The binder covered a patch of the target where the exposed edge of a β-strand ran between two helices. The target was a histidine kinase/HSP90-like ATPase domain-containing protein from Bacteroidota, and the binder was a 63-residue miniprotein. All structures and effects on binding described here were computed, and none was measured.

Target sequence: MEETIIEIGTNYMDFVSKFHRTIRNQKIMLVYEGEITQTITKAFSSMTEQNFEDSTDSPTTQKRVYHVMVECLQNVAKHADDELTGQPELPGRGIFMISNNENVYTVTTGNIIANEKIEIIKTMIDKFNALNPEEIKEEYKKMIKESRLSEKAGAGLGFIDIVKKTGNKIEYYFDKVNDKTSFFIQKSVINRD

Starting binder: SSRPRLYLRGPREKVKRMLDAFKRVLREEAEEAEGEERERIEEILDQVSGYIYDDDNMELFVF

This is the structural model for those sequences.
Amino acid sequence: MEETIIEIGTNYMDFVSKFHRTIRNQKIMLVYEGEITQTITKAFSSMTEQNFEDSTDSPTTQKRVYHVMVECLQNVAKHADDELTGQPELPGRGIFMISNNENVYTVTTGNIIANEKIEIIKTMIDKFNALNPEEIKEEYKKMIKESRLSEKAGAGLGFIDIVKKTGNKIEYYFDKVNDKTSFFIQKSVINRD
Amino acid sequence: SSRPRLYLRGPREKVKRMLDAFKRVLREEAEEAEGEERERIEEILDQVSGYIYDDDNMELFVF
Repeated sequence: MEETIIEIGTNYMDFVSKFHRTIRNQKIMLVYEGEITQTITKAFSSMTEQNFEDSTDSPTTQKRVYHVMVECLQNVAKHADDELTGQPELPGRGIFMISNNENVYTVTTGNIIANEKIEIIKTMIDKFNALNPEEIKEEYKKMIKESRLSEKAGAGLGFIDIVKKTGNKIEYYFDKVNDKTSFFIQKSVINRD
Repeated sequence: SSRPRLYLRGPREKVKRMLDAFKRVLREEAEEAEGEERERIEEILDQVSGYIYDDDNMELFVF
């Protein structure tokens, strides 16, 4: 923890103070940073089941959190790029966060992507965010049918599935890292009962 | 660092059950894995440690 923050231009004591406030203010319950593999995704799935054992959330809400988590982790695993080269990183690496309050669960991921991917990702998310629930259902059906015809046609299925299941827009942000890469942050909100 | 980092916050007993479930899956996967993959999973298991605070808002850090 200490060494990571020293490199971002703040002293360690200032970092500790800001980190504490951020975790409390954002109601963060889980942060993971590292390689995201199928094994890690399975481990977090099991952890999520324990999170809901004594929960008052409906089974539908629990399933939505579970599904959104899996989609987000799979996106990092499959699409994260190397910071220096912009080439695919296998296994993918990134940050994964869950927060919750009385109203919502929030699932957030962050990973490096090649700068050439930014416009494609923006265009897909903005398109799906602009659709109403009926339009989302129709676009999803179309994309599923097209994905059976070609693997390339299946791009963006994770994003539209998240919008479909949550009924909420995907929030995103791109933070430039260097000439080849940016840090892509994606946030999804799941309403609680 | 390339090491995984994990933070988990909540009531003590819930955090313990959640971490135990996470670790159990990793152990099962390691038992069925071979060679380098097994070593990677076992490394993650070894590094999953931290503090468990005895209050309603427990925190666990992985170093």

In the starting model, the binder's first strand paired with the target's strand through backbone hydrogen bonds to M29, V31 and E33. Its first helix lay along the target helix running from T39 to N51, and its second helix touched the near end of that same helix. A script chose the changes, and each round was built on and compared with the best design so far, called the reference.

Round 1 made the change Y7W, which was predicted to strengthen binding. The tyrosine, on the binder's first strand, had rested against target I23 and V31. Tryptophan kept both contacts, along with the backbone hydrogen bond to V31, and also reached target I28, M29 and L30. The larger ring probably buried more of this nonpolar surface. The design became the reference.

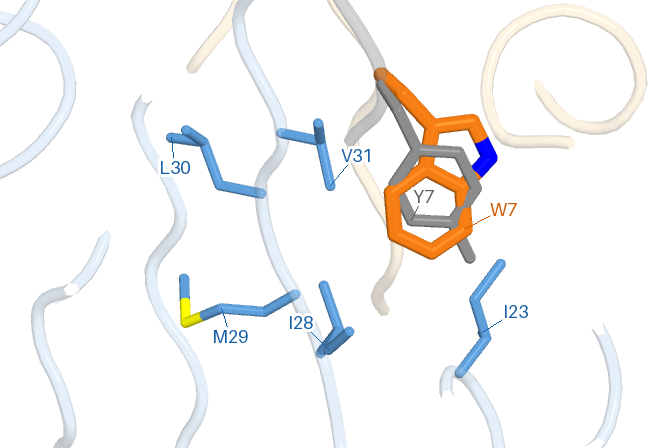
Y7W beside target I23, I28, M29, L30 and V31, with the old side chain in gray, the new one in orange and the target's residues in blue. The close-ups each come from a single predicted structure, whose polar contacts are dashed; the text goes by what most predictions agree on, which may be fewer bonds.

In round 2, R17E was expected to hurt. From the binder's first helix, the arginine had formed salt bridges with target E53 and D54. Glutamate touched and hydrogen-bonded to target Q50, but it also put a negative charge near E53. Binder K14 picked up a salt bridge to D54 and a bond to the Q50 backbone, apparently without making up the loss. The arginine stayed.

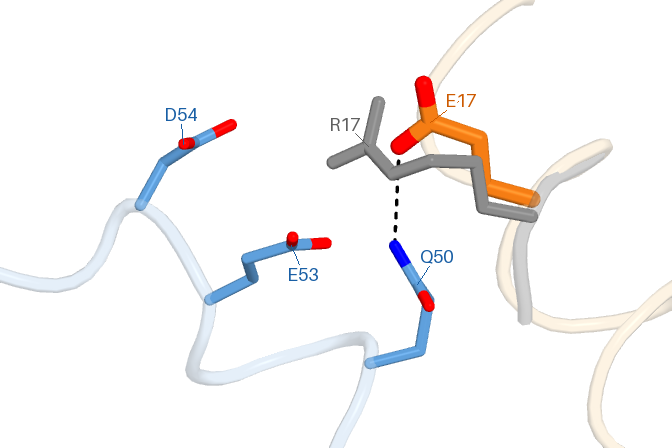
R17E with target Q50, E53 and D54.

Round 3 tried E29M, and binding was predicted to weaken. The glutamate, farther along the same helix, had lain against target T39 and formed a salt bridge with target K42. Methionine touched both residues but could not pair with the lysine's charge, which was the likely cost. Binder R17 gained a hydrogen bond to target Q50, yet the reference stood.

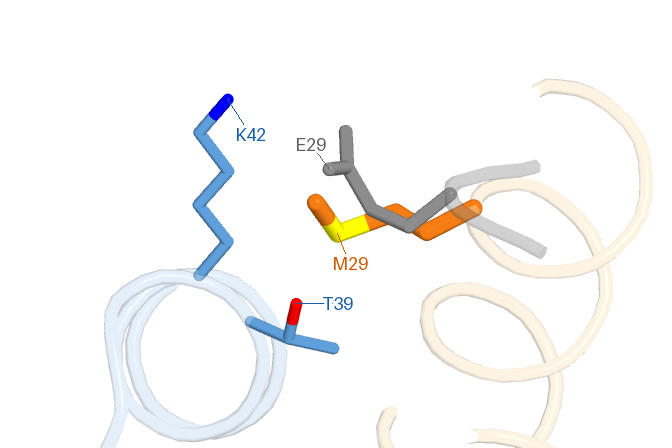
E29M with target T39 and K42.

R17F, in round 4, was expected to hurt binding. Phenylalanine gave up the salt bridges to target E53 and D54 and only grazed Q50. With an acidic and a neutral replacement both falling short, the simplest reading was that this acidic stretch of the target favored a positive partner. R17 was again retained.

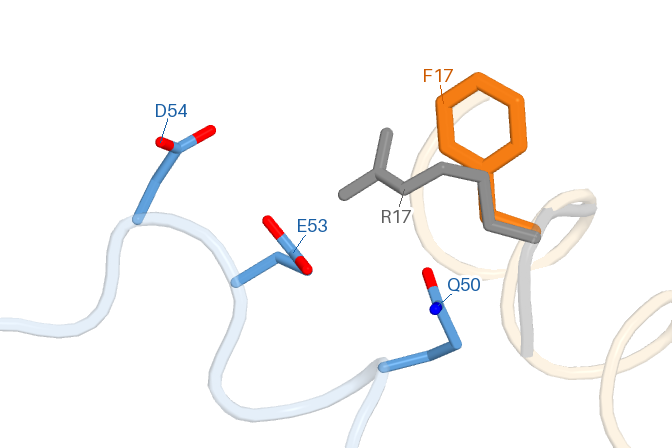
R17F with target Q50, E53 and D54.

Round 5 brought R5F, a change predicted to strengthen binding. The arginine, on the binder's first strand, had contributed only a backbone hydrogen bond to target E33. Phenylalanine preserved that bond and laid its ring against target F19, plausibly adding a hydrophobic anchor beside the paired strands. Elsewhere, binder R17 gained contact with target Q50, and binder I44 lost touch with target I40. This design took over as the reference.

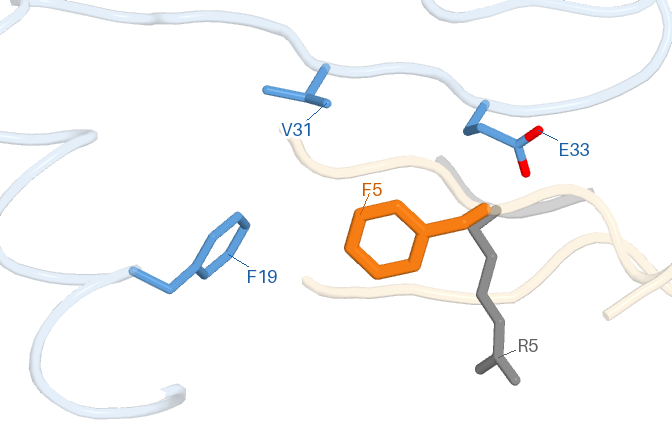
R5F with target F19, V31 and E33.

Round 6 tested L26Q and gave a large predicted weakening of binding. The leucine, in the binder's first helix, had sat against target A43, whereas glutamine only brushed T39, I40 and A43. Binder F22 gained a contact with target I40. One small lost contact hardly explained so large an effect, but a polar amide may have been poorly tolerated in these nonpolar surroundings, or may have loosened the binder's own packing. Leucine was kept.

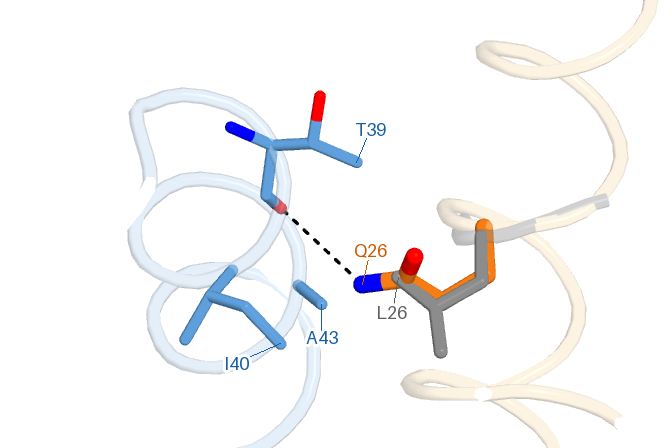
L26Q with target T39, I40 and A43.

Round 7 combined F5W/A21L/I41Y, and the set was expected to hurt badly. Tryptophan kept the contact with target F19 and added side-chain contacts with V31 and E33. Leucine lay on target S46 as alanine had, and tyrosine, in the binder's second helix, added a hydrogen bond to target T39. Binder R40 gained contacts with target E35 and P91, while binder R17 lost its hold on Q50 and E53. Three larger side chains may have crowded the interface, though the contacts did not clearly account for the drop or single out one change. All three were discarded.

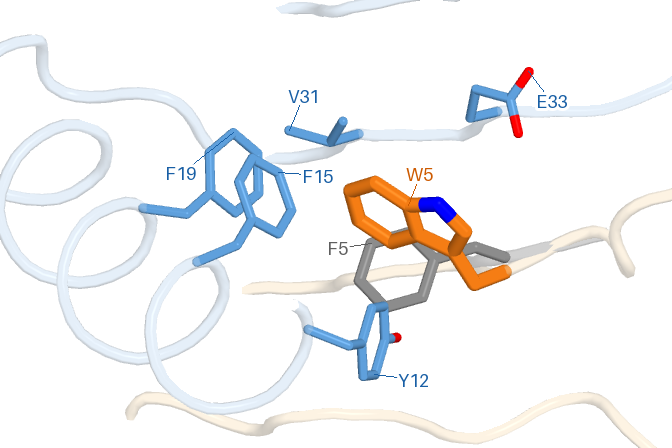
F5W with target Y12, F15, F19, V31 and E33.

For round 8, S1V/F5L/A21D was predicted to weaken binding. At the binder's N-terminus, valine lost the backbone hydrogen bond that serine had made to target R93. Leucine maintained the strand pairing but no longer reached target F19. Aspartate hydrogen-bonded to target S46 and touched Q50, while binder R17 and M18 both lost contact with Q50. Losing the F19 contact fitted the lesson of round 5, but it could not be separated from the other effects. The reference was unchanged.

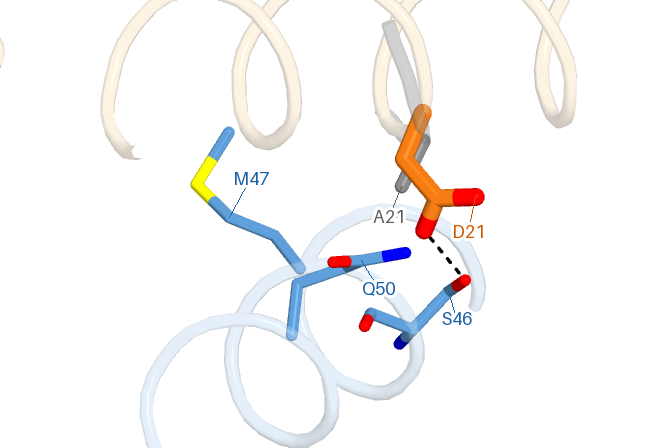
A21D with target S46, M47 and Q50.

In round 9, the changes R3P/R9N/E42L were together expected to help. Proline, in the binder's N-terminal loop, gave up a backbone hydrogen bond to target R93. Asparagine, on the first strand, stopped packing against target M29 but kept the backbone bond to it and added a hydrogen bond to the backbone of target I28. It also removed a positive charge that had sat near target R24 in the starting model, which may have eased repulsion. Position 42, in the second helix, had no lasting target contact either way. Binder W7 traded its packing on target V31 for H20, and binder I44 and Y51 made contact with target I40 and V16, respectively. The credit could not be divided, and all three changes were carried forward.

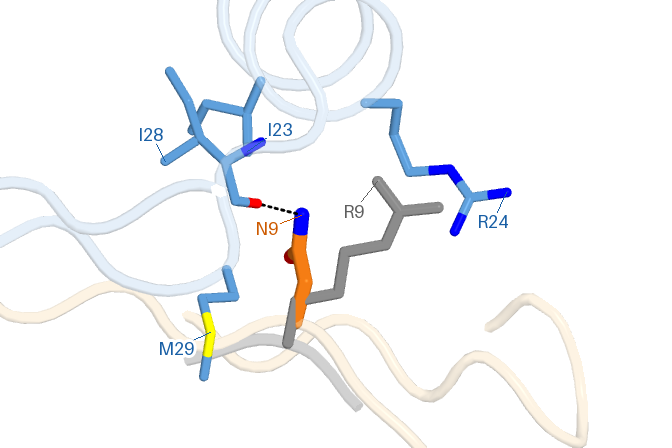
R9N with target I23, R24, I28 and M29.

Round 10 introduced W7Y/M18L/F61Y, with binding predicted to strengthen. Tryptophan had by then been lying against target F19, H20 and I23, and the restored tyrosine settled on I23, M29 and V31. Leucine, in the first helix, touched target M47, Q50 and N51 just as methionine had. The new tyrosine on the binder's third strand came lightly against target H20. Binder F5 also reached target V31, and P3 and A21 made backbone hydrogen bonds to target R93 and S46, while binder N9, K14 and L26 each lost a contact.

This design became the reference. It did not overturn round 1, since the surroundings of position 7 had changed and the other two changes could have supplied the gain.

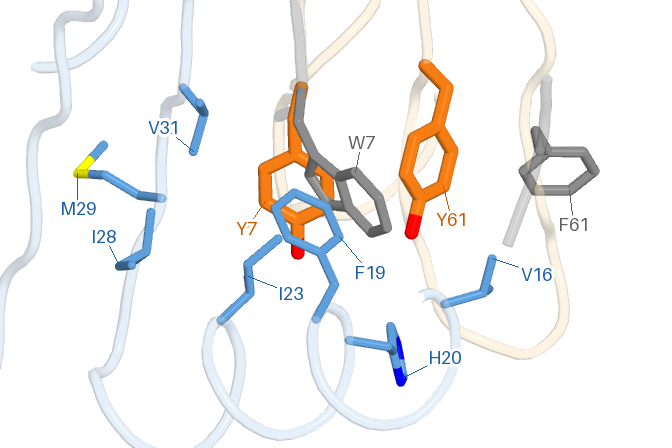
W7Y and F61Y with target V16, F19, H20, I23, I28, M29 and V31.

With L8E/L19V/E59A in round 11, binding was predicted to weaken sharply. In the reference, binder L8 had nestled against target L30 and M47, and binder L19 had grazed M47. Binder E59, on the third strand, had formed a hydrogen bond with target H20 and a salt bridge with R24. The variant could not be placed on the target with confidence, so its contacts were unknown. Burying a charge at position 8 and removing the carboxylate at 59 were both plausible causes. None of the changes was kept.

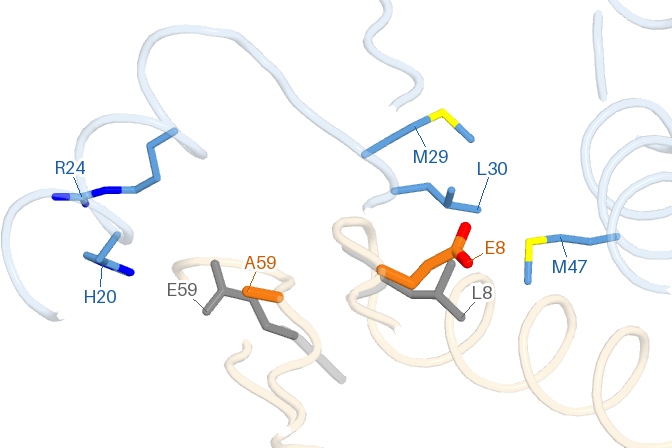
L8E and E59A with target H20, R24, M29, L30 and M47.

Round 12 made the single change E59D, which was expected to hurt severely. Aspartate carried the same charge on a side chain one carbon shorter, and it made only glancing contact with target H20 and R24. Both the hydrogen bond and the salt bridge were gone, although binder K14 regained some packing against target N51. Reach therefore seemed to matter here as well as charge, and glutamate remained.

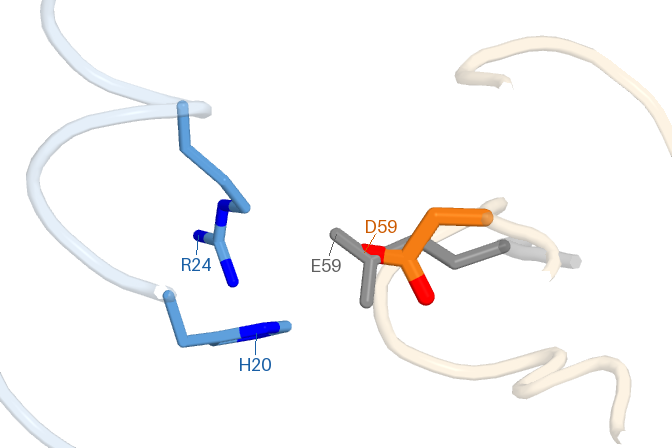
E59D with target H20 and R24.

S1V/P4A/Y61K followed in round 13, and a steep loss of binding strength was predicted. Valine lost serine's faint contact with target E35, alanine still touched target Y32 as proline had, and lysine lost tyrosine's light contact with target H20. Backbone hydrogen bonds from binder S2 to target R93 and from binder A21 to target S46 disappeared, as did the packing of binder F5 on target V31, while binder S2 and N9 gained other contacts. These modest shifts left the size of the effect unexplained. Removing proline may have loosened the loop, or lysine may have been unwelcome near target H20 and R24. The set was dropped.

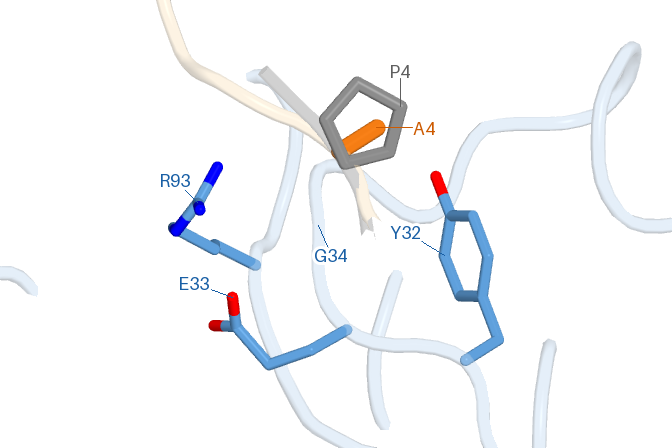
P4A with target Y32, E33, G34 and R93.

Round 14 tried L18Y/E29T/M58E, which was predicted to weaken binding greatly. Tyrosine kept leucine's contacts with target M47, Q50 and N51 and hydrogen-bonded to N51, but binder K14 lost its own bond to N51 and binder R17 lost contact with Q50. Threonine still touched target T39 but gave up the salt bridge to K42, echoing round 3. Position 58, on the third strand, made no persistent target contact before or after, so any effect there was probably indirect. No one change could be blamed, and the reference held.

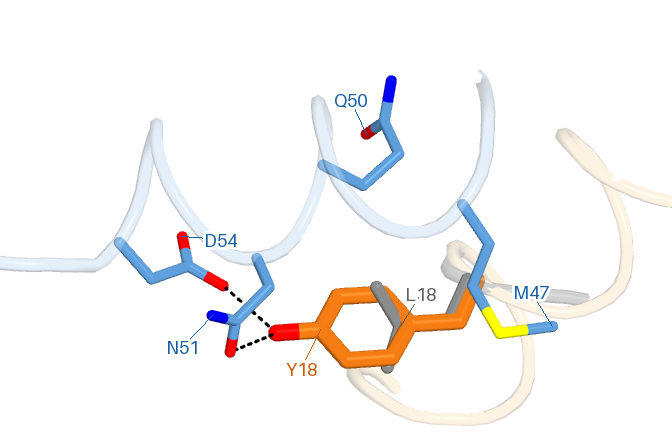
L18Y with target M47, Q50, N51 and D54.

In round 15, L8F/F22H/I41F was expected to hurt a great deal. Binder L8 had contacted target L30 and M47, binder F22 had covered target A43, F44 and M47, and binder I41 had leaned on target T39. No reliable bound arrangement emerged for the variant. Two bulkier side chains and a more polar ring may have spoiled the hydrophobic center of the interface, though their separate effects were unknown. These changes were set aside.

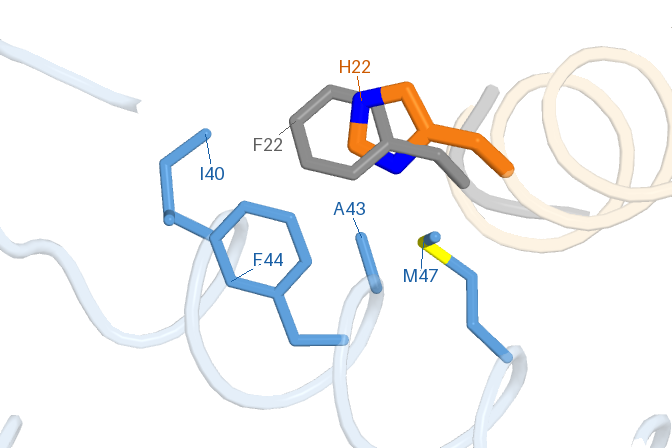
F22H with target I40, A43, F44 and M47.

The best design overall was the one from round 10, which differed from the start by R3P/R5F/R9N/M18L/E42L/F61Y. Its interface was modelled with confidence, and it was predicted to bind far more strongly than the starting design.

Final binder: SSPPFLYLNGPREKVKRLLDAFKRVLREEAEEAEGEERERILEILDQVSGYIYDDDNMELYVF

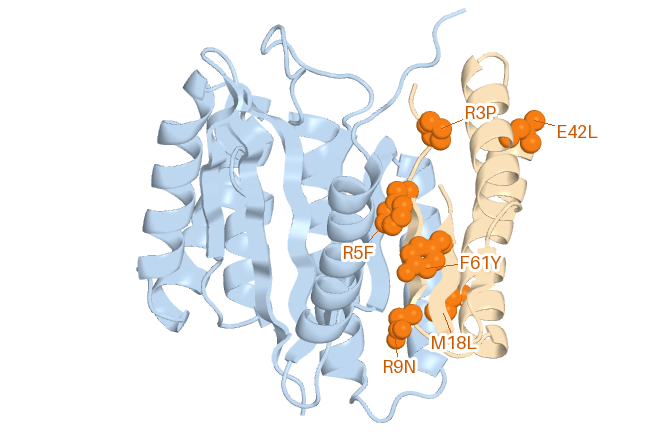
The final complex, with the target in pale blue, the binder in pale orange and the side chains that differ from the start as orange spheres.

Taken together, the predictions favored a binder whose strand paired with target M29, V31 and E33 and carried aromatic side chains toward the neighboring helix: phenylalanine at position 5 against target F19, and tyrosine or tryptophan at 7 against target I23. The best design filled the space between the target's strand and its other helix with binder L6, L8, L18 and F22, covering target L30, Y32, A43, F44 and M47, and it retained leucine at 26. Around that center, the predictions favored complementary charges with enough reach: binder R17 for target E53 and D54, binder E29 for target K42, and binder E59 for target H20 and R24.

They argued most directly against removing the charge at 17 or 29, shortening the side chain at 59, or putting a polar residue at 26. Polar residues at 8 or 22 and larger ones at 8, 18, 21 or 41 also fared poorly, but only in combinations, so those cautions were less certain.